Reading the interface of a minibinder against a HotDog ACOT-type protein

The starting design is a 73-residue minibinder that rests mainly a loop and its third helix against the target, a HotDog ACOT-type domain-containing protein. Every structure and every effect on binding described here is a computed prediction, not a measurement.

Target: MIELEQEDPIPQGDLALQITALPRETNGFGDIYGGWLVSQMDLAGTAMASKIAGGRIATVAIDRMAFMVPVAVGAQLSFYTQTLEVGRSSIRMLVEVWSDDPLSSEWRKVTEAVFVFVAIDGSGRTRPVPPRRG

Starting design: SNKEKAIRKKLAKALKKELSAIGVQVDFFTEANVLSMSRKRLRLQLKVLLRSNGSKFSDELIAFAKKVIKDLQ

Predicted structure:
Amino acid sequence: MIELEQEDPIPQGDLALQITALPRETNGFGDIYGGWLVSQMDLAGTAMASKIAGGRIATVAIDRMAFMVPVAVGAQLSFYTQTLEVGRSSIRMLVEVWSDDPLSSEWRKVTEAVFVFVAIDGSGRTRPVPPRRG
Amino acid sequence: SNKEKAIRKKLAKALKKELSAIGVQVDFFTEANVLSMSRKRLRLQLKVLLRSNGSKFSDELIAFAKKVIKDLQ
Repeated sequence: MIELEQEDPIPQGDLALQITALPRETNGFGDIYGGWLVSQMDLAGTAMASKIAGGRIATVAIDRMAFMVPVAVGAQLSFYTQTLEVGRSSIRMLVEVWSDDPLSSEWRKVTEAVFVFVAIDGSGRTRPVPPRRG
Repeated sequence: SNKEKAIRKKLAKALKKELSAIGVQVDFFTEANVLSMSRKRLRLQLKVLLRSNGSKFSDELIAFAKKVIKDLQ
């Protein structure tokens, strides 16, 4: 484990996605659209959840969504995923979004939520999450 | 310096290769971004990356990143 300085802010989980907030992602007031941000969080969580489930998944809930800091156009966003719980068919995952704004030089968490995914079979019905392999 | 720029270019190339191999989509560790980061930003982002995904990287990349973190203080 790399030794970090005490003041270094540390995301929870693994880096899953990095993307820049572009002008086309703004709402009618020039602010980055929250719905777009949620969609990117879902994509980041889906990448990890599908690996855990060994196949198809569906997002069934987004829980405890918090928008802590507005996202500026041009912000470089990093998405971190941490698996919180794996049930029989469900996967609960914390998704944190951190901004590394090149203009402000600030590194901080801007959004987080708990996403719930379920494993589904080829017909779209729920199925068990397979046991972990080494 | 020219040596620092060369080191950052090598780092960006290695990061791109290994992040792609583990399936992480990144816009952040491009050569241009790595060259333009302050030393503080680069050290922070490398430390965070090693903590978050370091177990999936080759020993060579881990050692290289740790050396960059120490050398760019």

The binder's loop follows a target strand, with V24 against the target's L15 and A16, and Q25, V26 and F28 gathered around its Q18. From helix 3, R41 forms a salt bridge with the target's D100, L44 and Q45 lie against its W107, and V48 meets its P11 and Y80. Binder residues K47, L50 and R51 touch the target's N-terminal loop. Each round makes replacements in the running best, initially this design.

Do V24W, L50F and S52R together strengthen or weaken the complex with the target? They are predicted to weaken it greatly. In the starting design, loop residue V24 touches the target's L15 and A16, while on helix 3, L50 meets its I2 and S52 its D14 and Y80. The variant cannot be placed reliably on the target. Every replacement adds bulk, so crowding is plausible, but this round cannot say where.

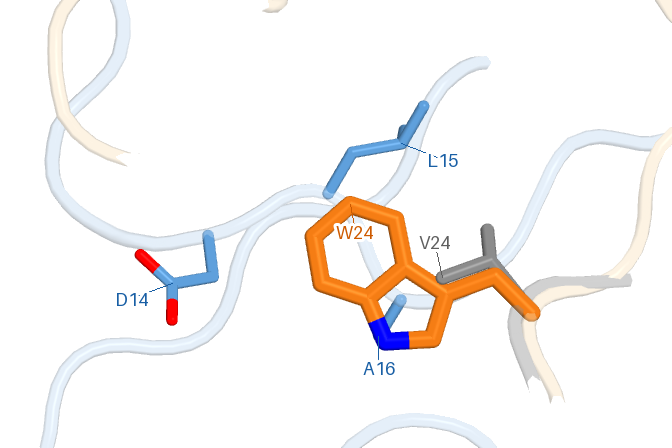
V24W laid onto the earlier design's pose, with the old side chain in gray, the new one in orange and target residues D14, L15 and A16 in blue. Dashes in these pictures mark polar contacts in a single prediction; the text follows the consensus of the predictions, so the two can differ.

Would the V24L, K47F, L50I variant bind the target better or worse than the running best? Worse, by prediction. K47 on helix 3 lies against the target's I2 and L4 and forms salt bridges with its E5 and D8, which phenylalanine cannot do. The other replacements reshape hydrophobic side chains beside the target's L15 and I2. With no dependable model of the complex, any of them could be responsible.

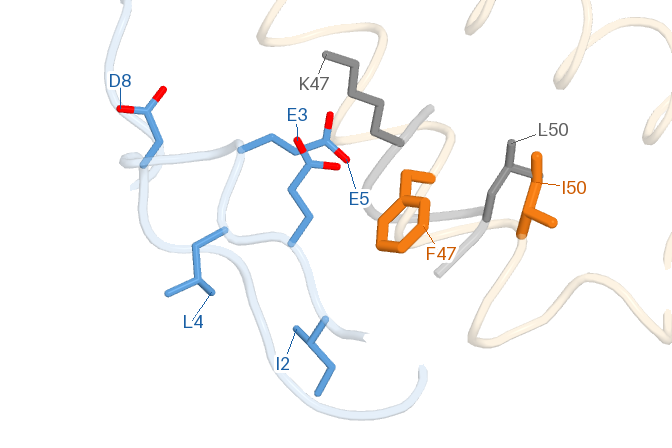
K47F and L50I beside target residues I2, L4, E5 and D8.

Does the V26L, F28M, K47L variant bind the target more tightly than the running best? No; predicted binding is far weaker. In the starting loop, V26 and F28 both touch the target's Q18, and F28 also reaches its Q76. The variant alters that fit and again removes the positive charge facing the target's E5 and D8. Its placement is uncertain, and the effects cannot be separated.

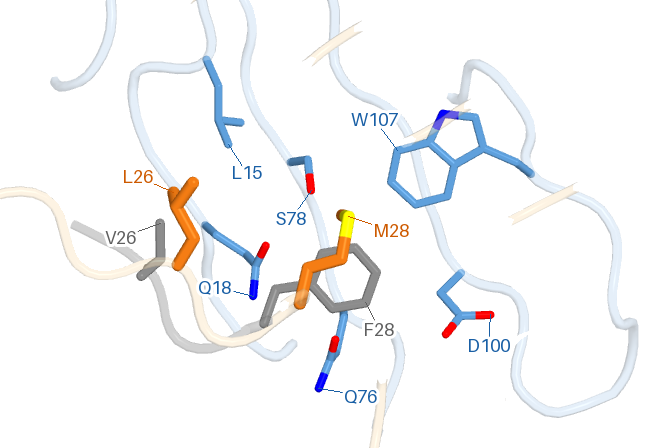
F28M and V26L with target residues L15, Q18 and Q76.

Would L50W, R51W and S52H hurt the binder's grip on the target? Yes, they are expected to weaken it severely. These consecutive helix 3 positions originally meet the target's I2, I10, D14 and Y80. A row of aromatic rings may be more than this surface can accommodate, though no trustworthy bound structure emerges to show it.

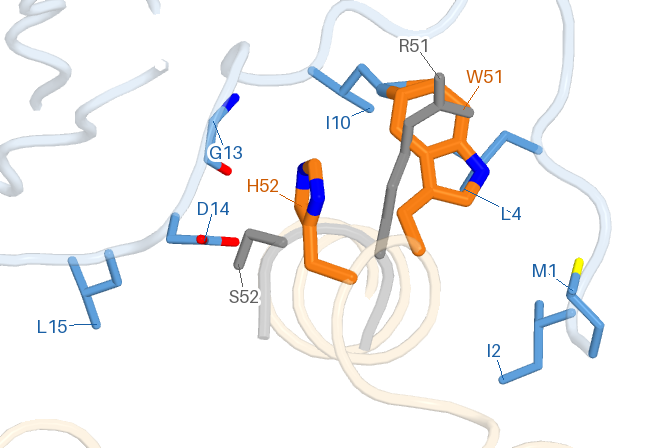
S52H and R51W near target residues I10, G13, D14 and L15.

Would you expect V26N to loosen this binder's hold on the target? Yes, the modelled hold loosens. The loop valine rests against the target's Q18. Asparagine could in principle hydrogen-bond to a glutamine, but the variant finds no convincing position. The loop may benefit from valine's nonpolar surface or its preference for an extended backbone.

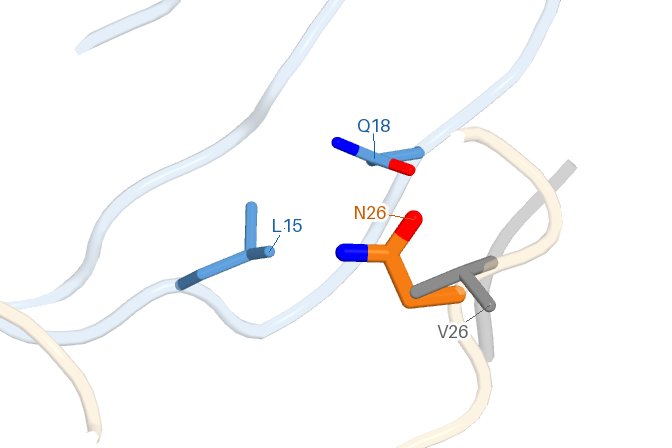
V26N laid onto the earlier design's pose, beside target residues L15 and Q18.

Does S52N strengthen or weaken the complex? It weakens the predicted complex. Serine sits on helix 3 against the target's D14 and Y80, and the asparagine's contacts cannot be established. Arginine, histidine and now asparagine have all appeared here in poorer variants, which suggests limited room, although only asparagine has been tried alone.

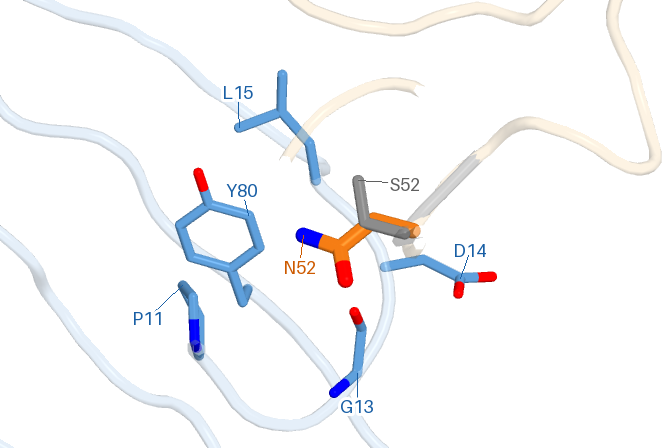
S52N laid onto the earlier design's pose, among target residues P11, D14, L15 and Y80.

Would the V26L, D27E, K47E variant bind better or worse than the running best? It is predicted to bind worse. In the starting loop, V26 touches the target's Q18, and D27 only grazes its Q18, I19 and T20. Both side chains grow longer, while K47E puts a negative charge where lysine paired with the target's E5 and D8. Repulsion is a reasonable guess, but no reliable complex confirms it.

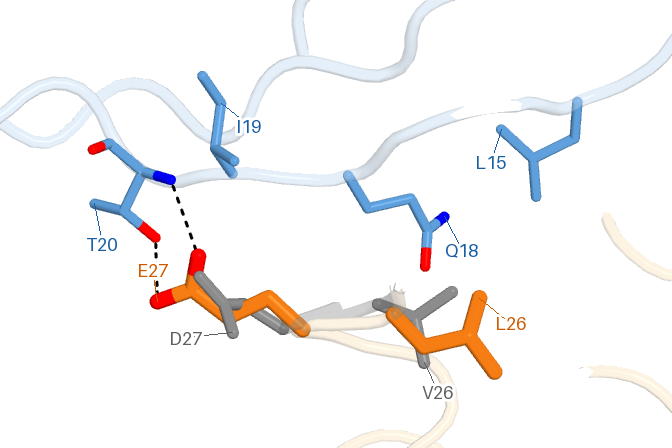
D27E and V26L along target residues L15, Q18, I19 and T20.

Does the F28H, N53I, K66A variant bind more tightly than the running best? No; computed binding is weaker. N53 on helix 3 hydrogen-bonds to the backbone of the target's L15, which an isoleucine side chain cannot do. K66A shortens a helix 4 residue touching the target's I2, and F28H makes the ring beside its Q18 and Q76 smaller and more polar. How the variant sits is unresolved, as is each replacement's share of the loss.

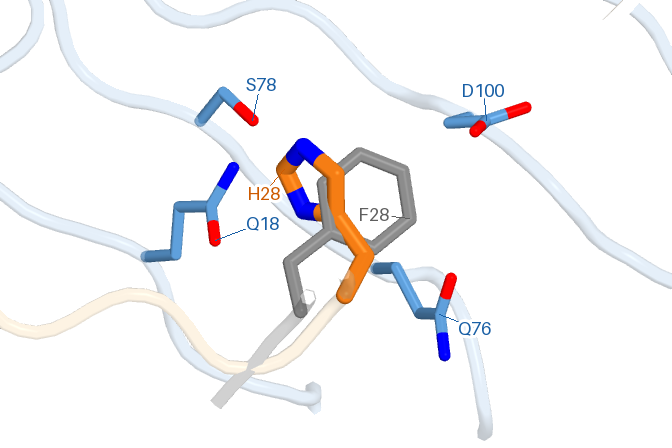
F28H laid onto the earlier design's pose, near target residues Q18 and Q76.

Would S20G, Q25I and F28D hurt the binder's grip on the target? No, they are predicted to improve it greatly, and this variant becomes the running best. In the loop, I25 keeps glutamine's backbone hydrogen bond with the target's Q18, extends the pairing to its A16, and nestles against its L17 and L43. Isoleucine favors extended backbones, which may suit pairing with a strand.

D28 gives up phenylalanine's contacts with the target's Q18 and Q76, and position 20 in helix 1 has no lasting contact before or after. Meanwhile the binder's D27 gains hydrogen bonds to the backbone and side chain of the target's T20, F29 settles against that threonine, and S52 leaves the target's D14. The loop seems to fit the strand better, but the credit belongs to the replacements jointly.

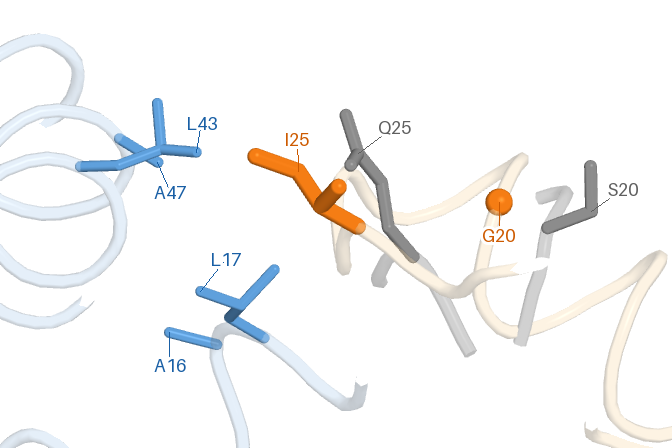
Q25I and S20G with target residues A16, L17, L43 and A47.

Would you expect T30F to loosen the binder's hold? No, the predicted hold tightens, and the replacement is carried forward. Threonine on helix 2 makes no consistent contact, whereas phenylalanine reaches the target's Q18. A flat ring can cover a glutamine side chain, perhaps taking over the role F28 once had. The gain comes even though the binder's Q45 loses a hydrogen bond to the target's D100 and V48 loses contact with its W107.

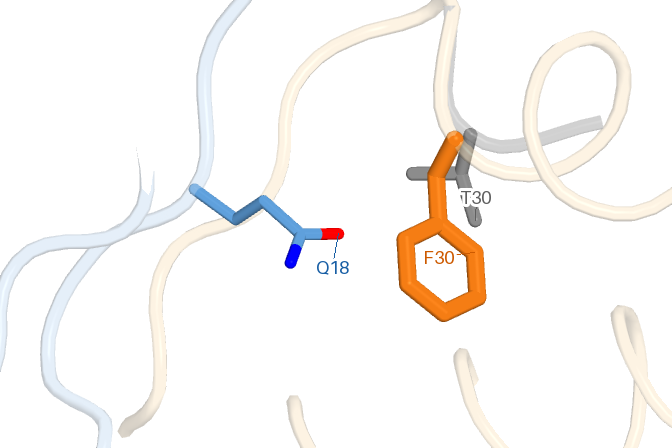
T30F beside target residue Q18.

Do I25F, V48A and N53Q strengthen or weaken the complex? They weaken it in the prediction. Loop residue F25 touches the target's I19 as well as its L17, but loses the backbone bond to its A16. On helix 3, A48 adds the target's I10 and W107 to valine's partners, and Q53 keeps the bond to the target's L15 while reaching its D14. New contacts thus need not mean improvement. Shorter strand pairing or alanine's smaller hydrophobic surface may outweigh them.

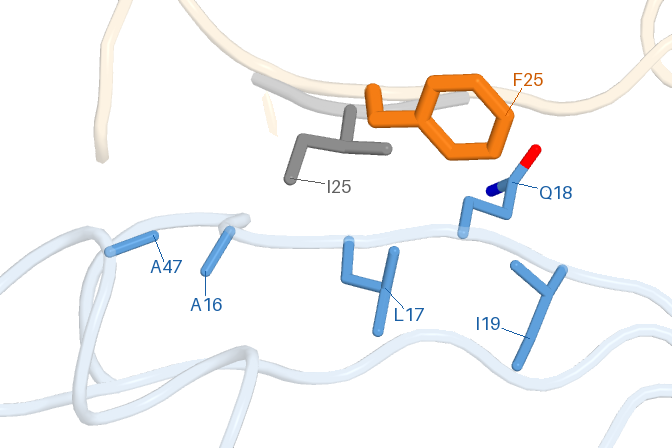
I25F with target residues A16, L17, Q18 and I19.

Would the D27N, F29L, K66A variant bind better or worse than the running best? Far worse, by prediction. Loop residue D27 now pairs its backbone with the target's Q18, touches its I19 and hydrogen-bonds to its T20. F29 on helix 2 covers the target's T20 and L22, and K66 meets its I2. Asparagine swaps an acceptor oxygen for a donor group, which might upset the bonding to T20, but the variant has no credible placement and the other replacements may matter too.

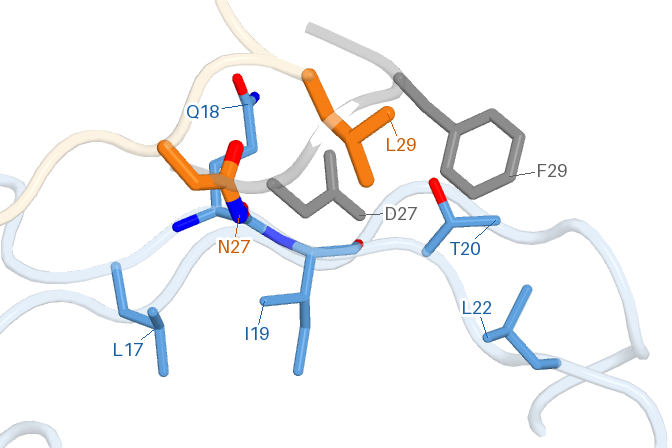
D27N and F29L along target residues Q18, I19, T20 and L22.

Does the G23A, F29L, F30M variant bind more tightly than the running best? No; modelled binding is weaker. On helix 2, L29 retains the target's T20 but loses its L22, and M30 only brushes its Q18. Loop position 23 stays at the fringe of the interface. Losing the broad aromatic surfaces is a likely cause, despite new contacts from the binder's L44 and V48 to the target's P9 and W107.

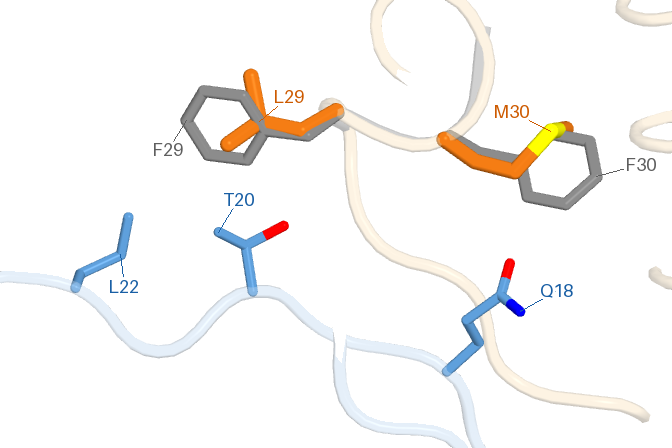
F29L and F30M beside target residues Q18, T20 and L22.

Would I69W hurt the binder's grip? No, predicted binding holds about steady, and the running best stays as it is. Isoleucine on helix 4 hardly reaches the target's I2, and tryptophan makes no persistent contact. The binder's K47 picks up a salt bridge with the target's D8, to no clear benefit. Position 69 probably lies too far out for a large ring to help.

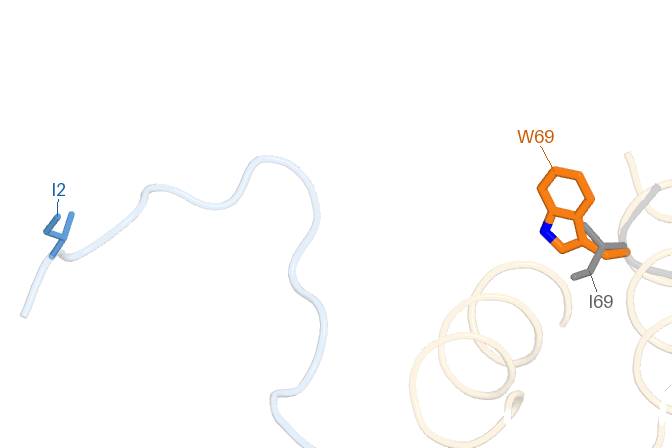
I69W with target residue I2.

Would you expect I25L, R41Q and N53D to loosen the hold on the target? Yes, the computed hold loosens sharply. Loop residue L25 still touches the target's L17 but, like F25, loses the backbone bond to its A16. On helix 3, Q41 stays against the target's W107 but lacks arginine's salt bridge to its D100 and hydrogen bond to its S105 backbone. D53 lets go of the target's L15, perhaps because aspartate lacks asparagine's donor group or is repelled by the target's D14. Each loss could contribute.

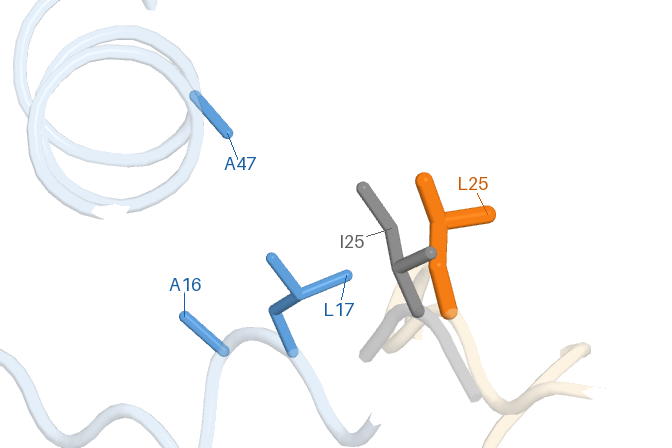
I25L near target residues A16, L17 and A47.

Does V24W alone strengthen or weaken the complex? It is predicted to weaken it greatly. The loop valine fits against the target's L15 and A16, whereas the tryptophan variant cannot be positioned with confidence. A large ring probably keeps the loop from lying along the strand, a reading consistent with the earlier variants carrying tryptophan or leucine here.

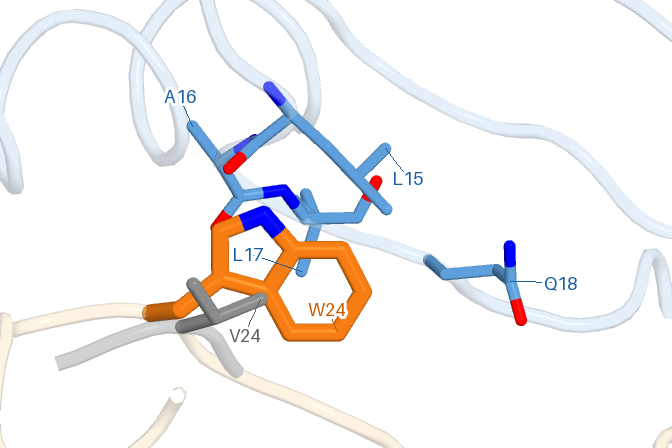
V24W beside target residues L15, A16, L17 and Q18.

Would the L50F variant bind better or worse than the running best? It is expected to bind worse. Leucine on helix 3 now only skims the target's I2, and phenylalanine makes fuller contact. Elsewhere, the binder's Q45 regains its hydrogen bond to the target's D100, and V48 trades the target's Y80 for its W107. The ring may shift the helix, but the contacts do not clearly explain the loss.

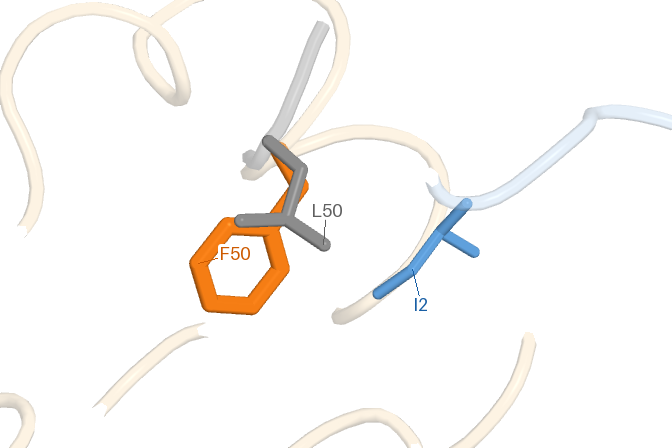
L50F beside target residue I2.

The best design overall carries S20G, Q25I, F28D and T30F. Its interface is modelled with confidence, and it is predicted to bind far better than the starting design.

Final design: SNKEKAIRKKLAKALKKELGAIGVIVDDFFEANVLSMSRKRLRLQLKVLLRSNGSKFSDELIAFAKKVIKDLQ

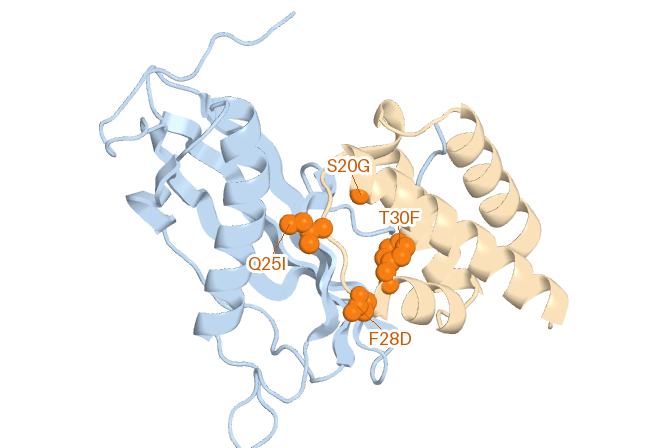
The whole final complex, with the target in pale blue, the binder in pale orange and side chains that differ from the start as orange spheres.

The predictions favor a binder whose loop pairs with the target strand from A16 to T20. That means a compact valine at binder position 24, isoleucine at 25 against the target's L17, and aspartate at 27 bonding to its T20. Phenylalanines at binder positions 29 and 30 cover the target's T20, L22 and Q18, with the benefit of F30 shown on its own. Position 28 needs no ring in this arrangement.

On helix 3, the predictions favor arginine at 41 facing the target's D100, hydrophobic side chains at 44, 48 and 49 over its W107, Y80 and L15, lysine at 47 beside its acidic N-terminal loop, and asparagine at 53 bonding to its L15 backbone. These preferences rest on modelled contacts and combined replacements. Single replacements argue against tryptophan at 24 and phenylalanine at 50 and, in the starting design, against asparagine at 26 or 52. Added bulk is predicted to help at 30, where it reaches the target's Q18, and to bring nothing at the outlying position 69.